Interviewer: A tryptophan sits on one strand of this site, with two phenylalanines and a methionine nearby. The target is a VOC domain-containing protein, possibly just one domain of it, and the binder is a 67-residue minibinder.

Target sequence: MKIACTHLWVHDQEVALKFWTEKVGMEVREDVSFPEEMGAFRWLTVGPPGQDDVSIVLMAVPGAPVMDESTREQVLDLTAKGFAGTVFLTTDDCQASYEQLSARGVEFTEPPNQMPYGIDSGFRDPSGNSVRLTQRTI

Starting binder: NVKKRKKRMKRYLRRLLRRYGKKDPEAKKEIKKLLKKLEDMDDDDEDDLDEVQKKLWNFLINIFPFQ

Predicted starting complex, target first:
């Protein structure tokens, strides 16, 4: 059994795509759209260079009838508050990664801090999903 | 308008059938099942149309991870 992909709820797929690729440094894996007036479906995936067997789906929250309006609004709100998704990334050098991503425009909510398990940092994507960026001790 | 939604959904499913039907027998079977549901329903049956739209969304998210 292997994980093929997992998803993040995103508020805007184009905004999320630019953040995860241009600022974080992931690459586009798949981007397939049907540009129809009925709310075109877009299958959009990204992933880290060199980790080709797992992808993150940047998934738009669907509207009615797939998801009713009240539920959709709850998902959007919880995502914005940081309670929908978390991505856990590792790095060989947390301070260097922090400086590089900050220079690209990532606003860290937590700068690199020494923890028992390593050097840890955190930021949010444009939809509010949490990201931990950690230099592991082991 | 339910009738307009039904017409657009039939058009969308026919495009999907054209793109995926030859390569994937299970996709072809499911697309044809949804088209038949649309052909058989009354033009004012919003509940059946909503059910087809939910099934279409589930179909799309299940087909793409394996393309």
């Amino acid at each position: 059994m292997k994980i093929a992909c997992t998803h993040l709820w995103v508020h805007d797929q184009e905004v999320a795509l630019k953040f995860w690729t241009e600022k974080v440094g992931m690459e586009v894996r798949e981007d397939v759209s049907f540009p129809e007036e009925m709310g075109a479906f877009r299958w959009l995936t990204v992933g880290p260079p060199g980790q080709d067997d797992v992808s993150i789906v940047l998934m738009a929250v669907p509207g009615a009838p797939v998801m009713d309006e009240s539920t959709r609004e709850q998902v959007l709100d919880l995502t914005a508050k940081g309670f929908a998704g978390t991505v856990f990334l590792t790095t060989d050098d947390c301070q260097a990664s922090y400086e590089q991503l900050s220079a690209r425009g990532v606003e860290f909510t937590e700068p690199p801090n020494q923890m028992p398990y390593g050097i840890d940092s955190g930021f949010r994507d444009p939809s509010g999903n949490s990201v931990r960026l950690t230099q592991r001790t082991i | 308008n339910v009738k307009k939604r039904k017409k657009r959904m039939k058009r969308y499913l026919r495009r999907l059938l054209r793109r995926y039907g030859k390569k994937d027998p299970e996709a072809k079977k499911e697309i044809k099942k949804l088209l038949k549901k649309l052909e058989d329903m009354d033009d004012d049956d919003e509940d059946d149309l909503d059910e087809v739209q939910k099934k279409l969304w589930n179909f799309l998210i299940n087909i793409f991870p394996f393309q």

How do the two meet?

Designer: All the structures and outcomes here are computed predictions, untested by experiment. That tryptophan is the target's W43, and the binder's helix 3 lies across it, F41 and a loop containing the target's P65. Helix 1 meets the target's F34 and M38. Each step mutates the template, meaning the best design so far.

Interviewer: What happens with M9Y+K54W in the binder?

Designer: It is far inferior by the score. In the template, the binder's M9 rests on the target's M38, and K54 on the target's P65. The variant has no reliable predicted pose, so I can't say how either larger ring would sit or which is responsible.

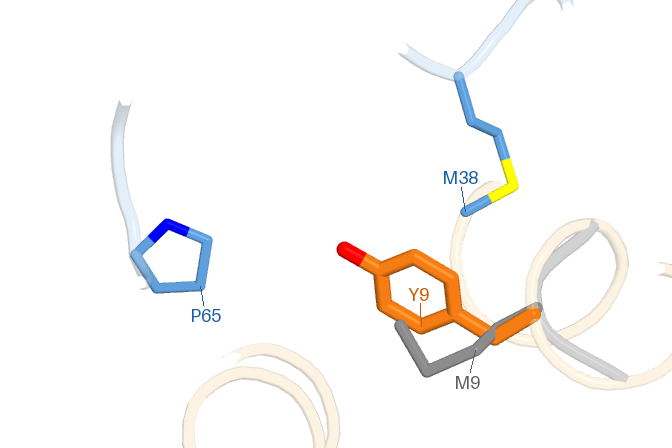
M9Y near the target's M38 and P65, with the variant overlaid on the earlier pose, the old side chain gray, the new one orange and target residues blue. In every panel, a dashed line is a polar contact in that particular model; some don't hold up in repeat predictions, and the text doesn't count them.

Interviewer: And R11N+P65Y?

Designer: That pair is inferior. The binder's R11 only grazes the target's E37, and asparagine makes no lasting contact. Tyrosine at binder position 65 keeps proline's contacts with the target's C5 and W43 and adds A4. Touching more of the target doesn't ensure improvement, though the two effects can't be separated.

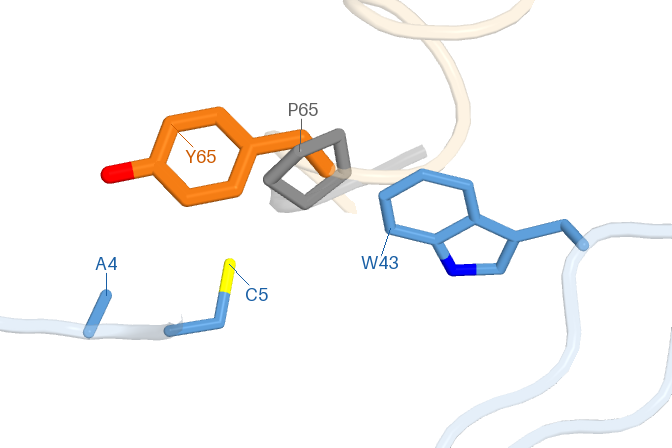
The binder's P65Y beside the target's A4, C5 and W43.

Interviewer: How about K54W+L60S?

Designer: By the score it is inferior, and again the pose is uncertain. The binder's K54 normally lies against the target's P65, and L60 against F41. Serine would offer that ring much less nonpolar surface. Both unplaced variants share K54W, which makes it suspect without proving it the cause.

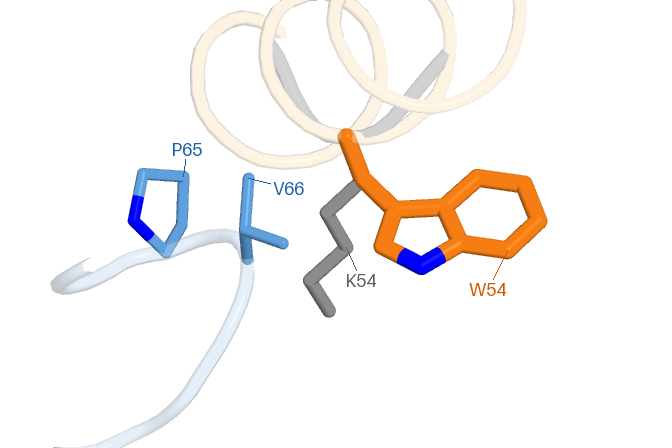
K54W near the target's P65 and V66.

Interviewer: What does Q53H do alone?

Designer: It comes out about level. Glutamine and histidine both lean on the target's P65, so either polar side chain seems to serve here. The template keeps Q53.

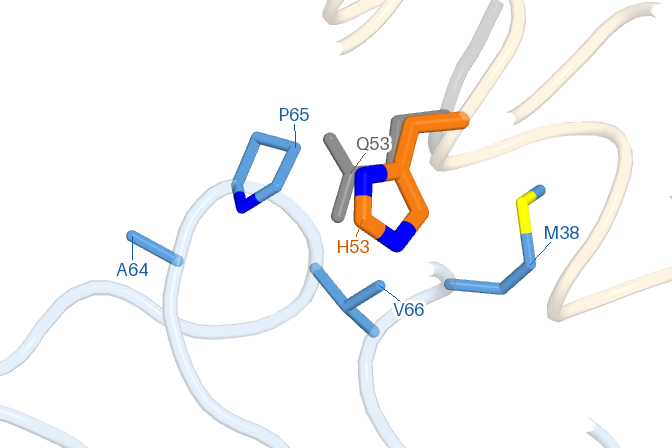
Q53H with the target's M38, A64, P65 and V66.

Interviewer: What about R5I+F64A?

Designer: The result is inferior. The binder's R5 loses a faint touch on the target's P65. F64 covers the target's V32, F41 and W43, whereas alanine reaches only W43. Elsewhere, the binder's L60 and I63 pick up F34 and Q67 picks up V32, while its P65 leaves C5. Those shifts may not make up for the missing ring, but R5I could contribute too.

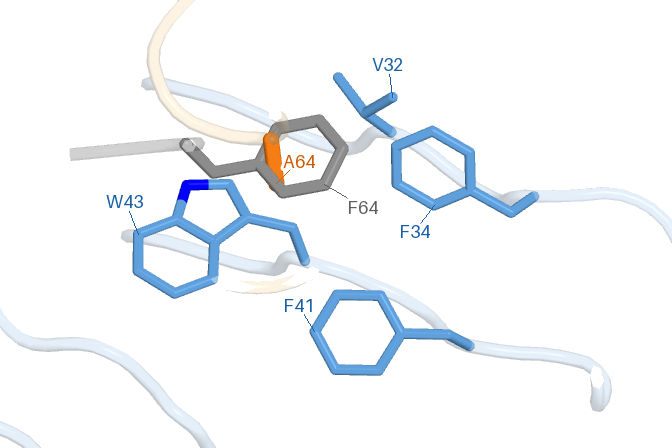
F64A among the target's V32, F34, F41 and W43.

Interviewer: R15E reverses a charge on helix 1. How does it fare?

Designer: It is superior by the score, and E15 enters the template. Arginine has no stable target contact there, while glutamate packs against the target's F34, presumably through its methylene groups. It might also ease repulsion within a helix crowded with arginine and lysine, but that is an inference.

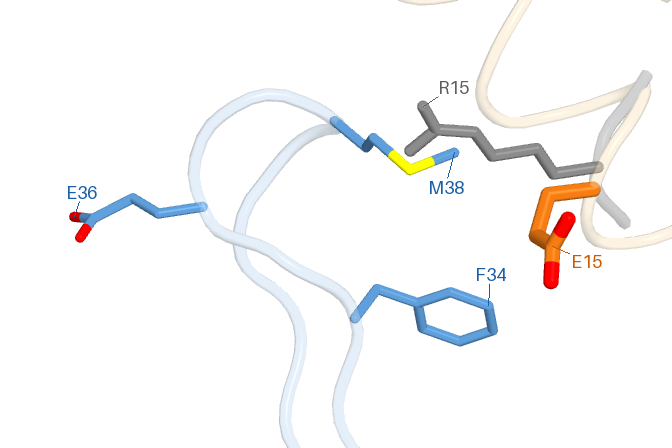
R15E near the target's F34, E36 and M38.

Interviewer: On that template, R5N+D50L?

Designer: The score puts it inferior. Leucine touches the target's P65 just as D50 does, so the added hydrophobicity finds no new partner. N5 gives up arginine's glancing contact with that proline, and the binder's E15 comes off F34. Either mutation could be behind it.

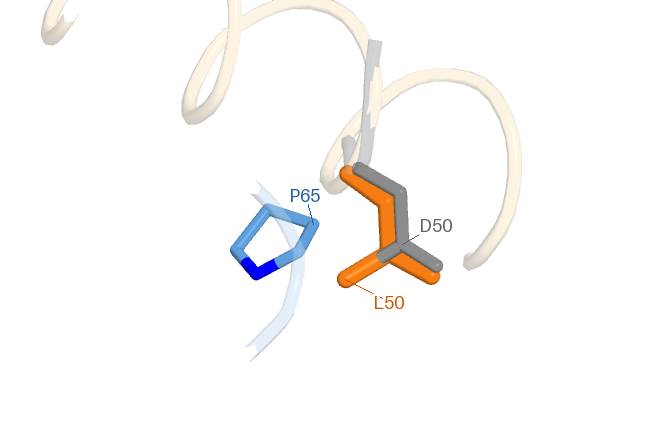
D50L beside the target's P65.

Interviewer: And Q53H with E15 in place?

Designer: It is roughly tied with the template. Histidine takes over glutamine's contact with the target's P65, and the mutation isn't carried forward.

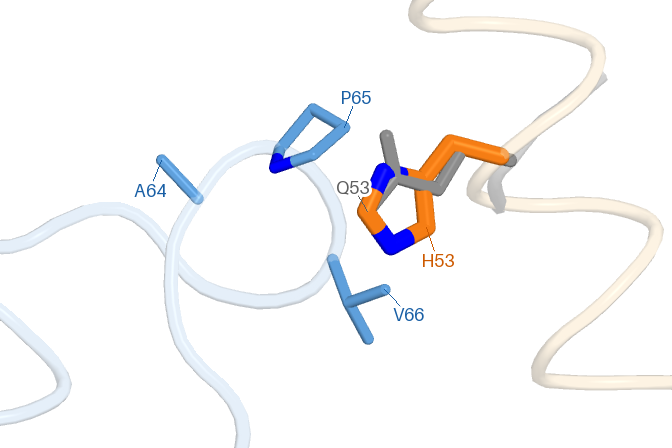
Q53H against the target's A64, P65 and V66.

Interviewer: What comes of F64I?

Designer: This step is inferior. Isoleucine still reaches the target's V32, F41 and W43, but the binder's neighboring P65 loses C5. Isoleucine branches right beside the backbone, which may sit awkwardly at this end of the helix.

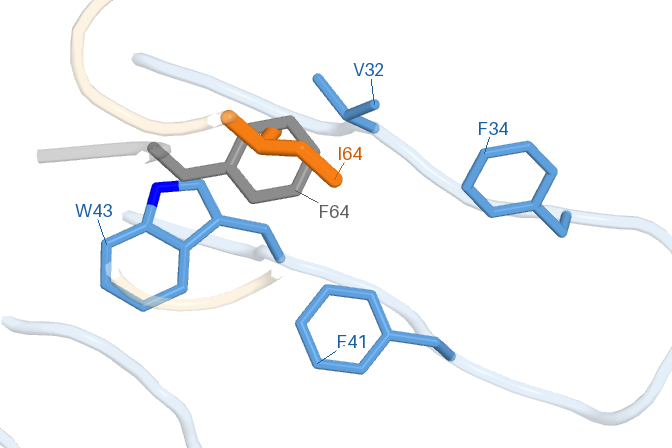
F64I facing the target's V32, F34, F41 and W43.

Interviewer: How does Y12L+P65S turn out?

Designer: Superior by the score, so both mutations join the template. The binder's Y12 touches the target's F34, while leucine touches both F34 and M38, perhaps fitting between them more easily. Serine at binder position 65 keeps W43 and lets go of C5, and the binder's I61 gains W43. So the C5 contact looks dispensable, though neither mutation can take sole credit.

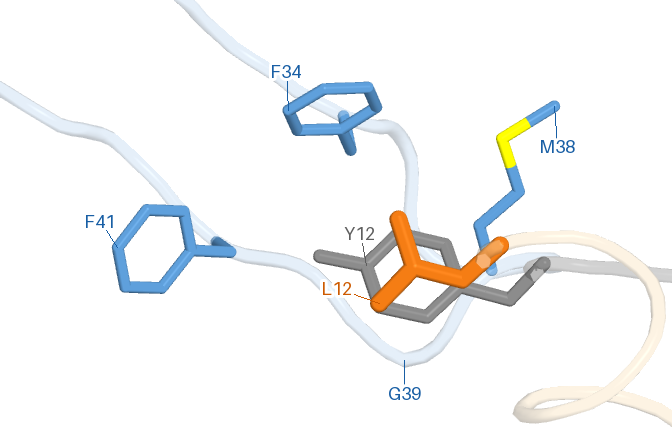
Y12L with the target's F34, M38, G39 and F41.

Interviewer: And L60Q+F64W?

Designer: That combination is far inferior. In this template the binder's F64 touches the target's V32, F34, F41 and W43, and tryptophan touches the same residues. Q60 still meets F41, but I61 no longer does. A polar amide against an aromatic patch could be costly, and so could a bulkier ring displacing its neighbors.

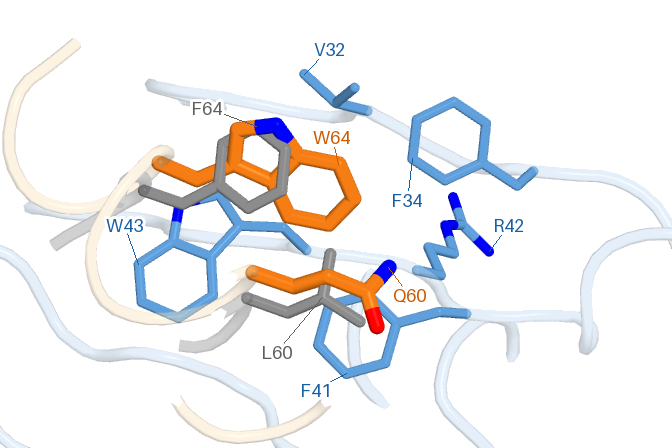
F64W and L60Q with the target's V32, F34, F41, R42 and W43.

Interviewer: What about R8K+E15Q?

Designer: By the score, it is far inferior. The binder's R8 lies along the target's E37 and M38, and lysine keeps only E37. E15, by now touching F34 and M38, becomes a glutamine that just brushes F34. The binder's R19 loses F34 as well. These chemically modest swaps seem together to loosen helix 1 from the target.

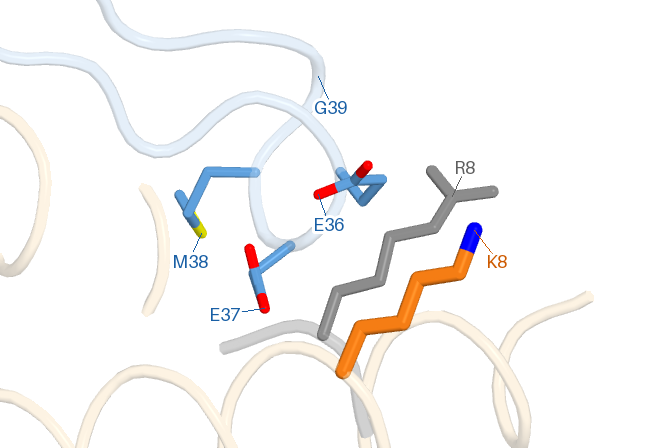
R8K beside the target's E36, E37, M38 and G39.

Interviewer: And R8E by itself?

Designer: It too is far inferior. Glutamate still touches the target's E37, placing two negative charges close together, and it misses M38. The binder's E15 also loses M38. Repulsion is a plausible factor, but both replacements for R8 lose the methionine contact, so arginine's reach probably matters along with its charge.

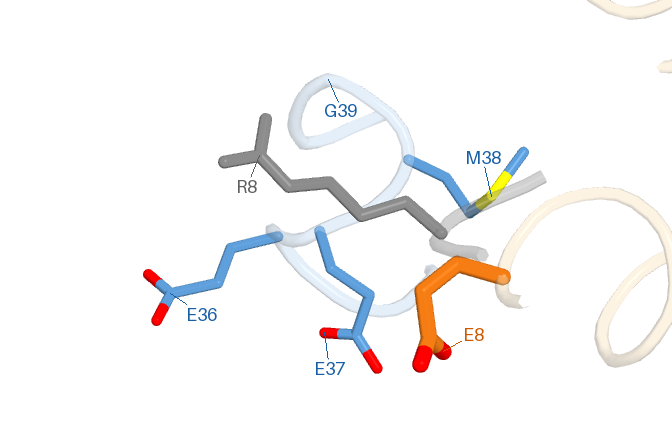
R8E beside the target's E36, E37, M38 and G39.

Interviewer: What does F64L give?

Designer: A design that is superior by the score, and L64 goes into the template. Leucine keeps the target's F41 and W43 while giving up V32 and F34, and the binder's L60 now reaches F34. Fit seems to count for more than coverage. Leucine is larger than alanine, slimmer than the aromatics and better suited to a helix than isoleucine, although those variants come from earlier templates.

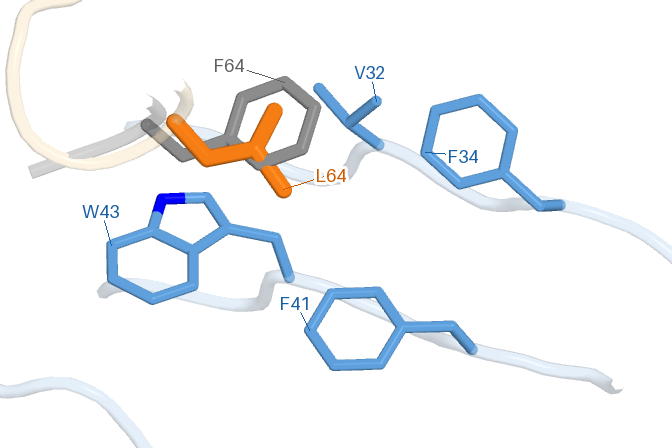
F64L among the target's V32, F34, F41 and W43.

Interviewer: How does Q53H behave in this setting?

Designer: Here it is inferior. Histidine keeps the target's P65 and adds M38, which the binder's L56 also picks up. Meanwhile, helix 1 slips: R8 loses M38, R11 loses E37 and E15 loses F34. Helix 3 may be competing for the methionine, which could explain why a previously neutral mutation now has a cost.

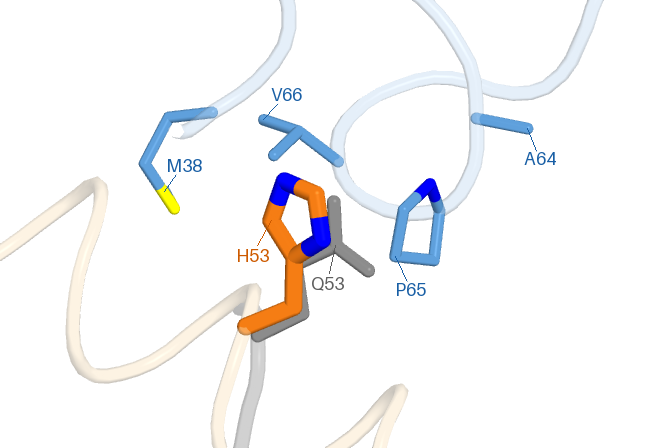
Q53H with the target's M38, A64, P65 and V66.

Interviewer: What about W57Y?

Designer: The score is essentially unchanged, and W57 stays. Tryptophan contacts the target's M59, P62 and V66, while tyrosine trades M59 for F41. Either aromatic ring appears able to cover this nonpolar patch.

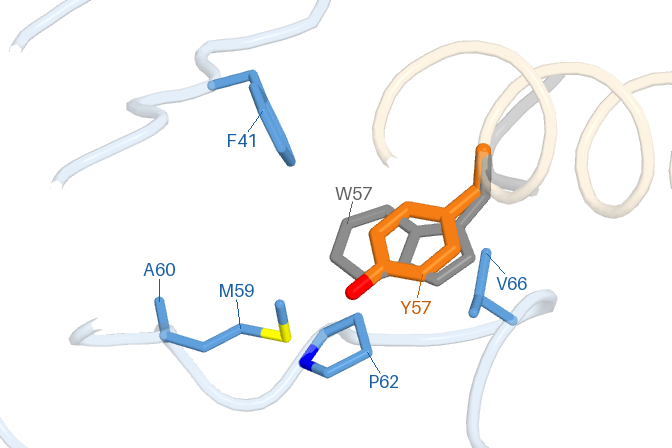
W57Y with the target's F41, M59, A60, P62 and V66.

Interviewer: And N1S+D50N?

Designer: It is on a par with the template and isn't kept. Neither residue at the binder's first position holds a contact with the target, and N50 rests on the target's P65 as aspartate does.

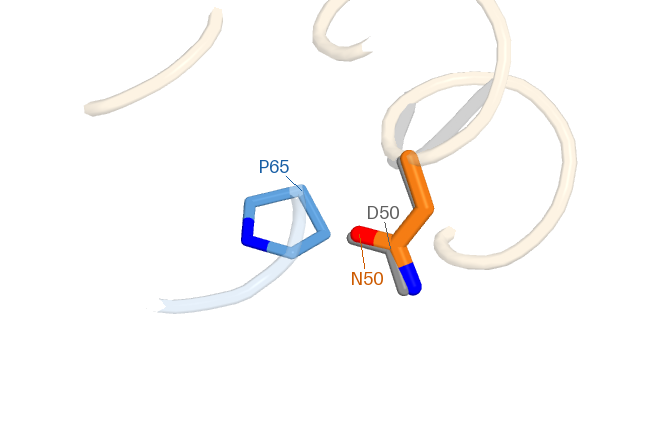
D50N beside the target's P65.

Interviewer: What if D50N comes alone?

Designer: Again it is about even, so D50 remains. The contact with the target's P65 persists, suggesting that it doesn't depend on a negative charge.

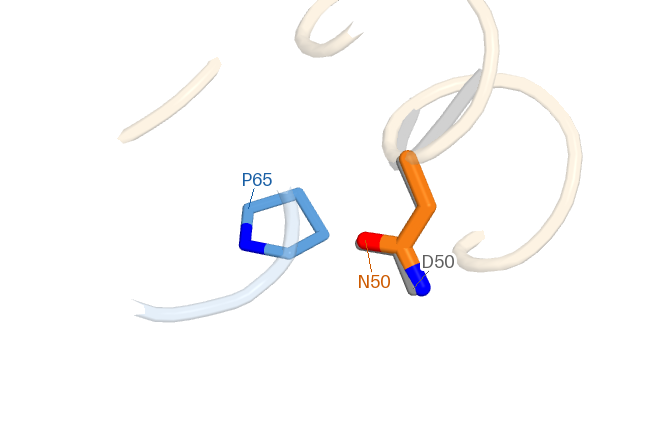
D50N on its own, next to the target's P65.

Interviewer: How does L12F fare?

Designer: It is inferior by the score. Phenylalanine touches the target's F34 and M38 just as leucine does, but the binder's R11 loses E37. The ring may nudge helix 1 out of position, which would fit with leucine also replacing tyrosine in an improved design.

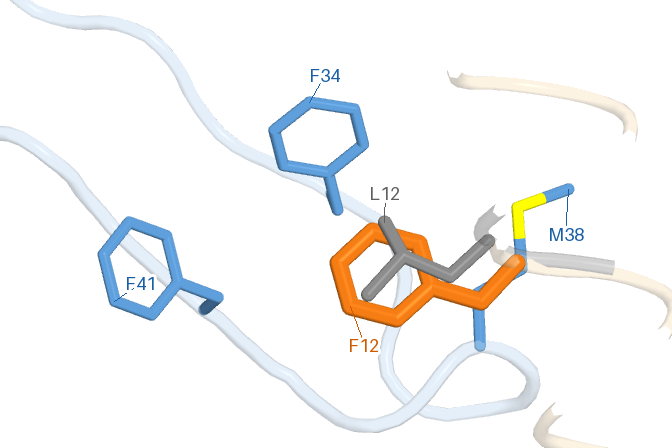
L12F with the target's F34, M38 and F41.

Interviewer: Which design is best overall?

Designer: The one carrying Y12L+R15E+F64L+P65S. It is far superior to the start by the score, and its interface is predicted with confidence.

Final binder: NVKKRKKRMKRLLRELLRRYGKKDPEAKKEIKKLLKKLEDMDDDDEDDLDEVQKKLWNFLINILSFQ

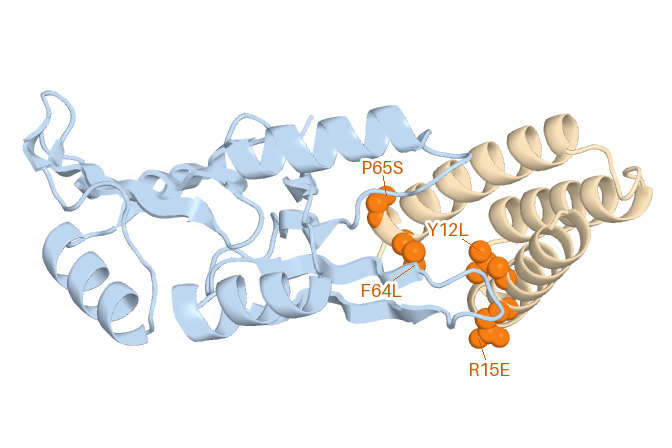
The final complex, with the target pale blue, the binder pale orange and the side chains that differ from the start as orange spheres.

Interviewer: So what does this target want from a binder?

Designer: The predictions favor moderately sized hydrophobic side chains against its aromatic residues. On helix 3, the binder's L60, I61 and L64 cover the target's F41, with L60 also reaching F34 and the other two joining S65 on W43. Binder position 57 takes tryptophan or tyrosine against the target's P62 and V66. The binder's D50, Q53 and K54 surround the target's P65, and asparagine serves equally well at 50.

On helix 1, they favor leucines at 12 and 16 and glutamate at 15, all against the target's F34. Arginine suits position 8, where it spans the target's E37 and M38. The binder's R11 also meets E37, and R19 touches F34 while hydrogen bonding to the backbone of the target's S33.

They disfavor a negative charge at binder position 8, phenylalanine at 12, isoleucine at 64 and, with the other gains in place, histidine at 53. Polar residues at 60, tryptophan at 54, and alanine or tryptophan at 64 also look unpromising, though those appear only in paired mutations. Above all, the predictions favor side chains that let both helices keep their contacts at once.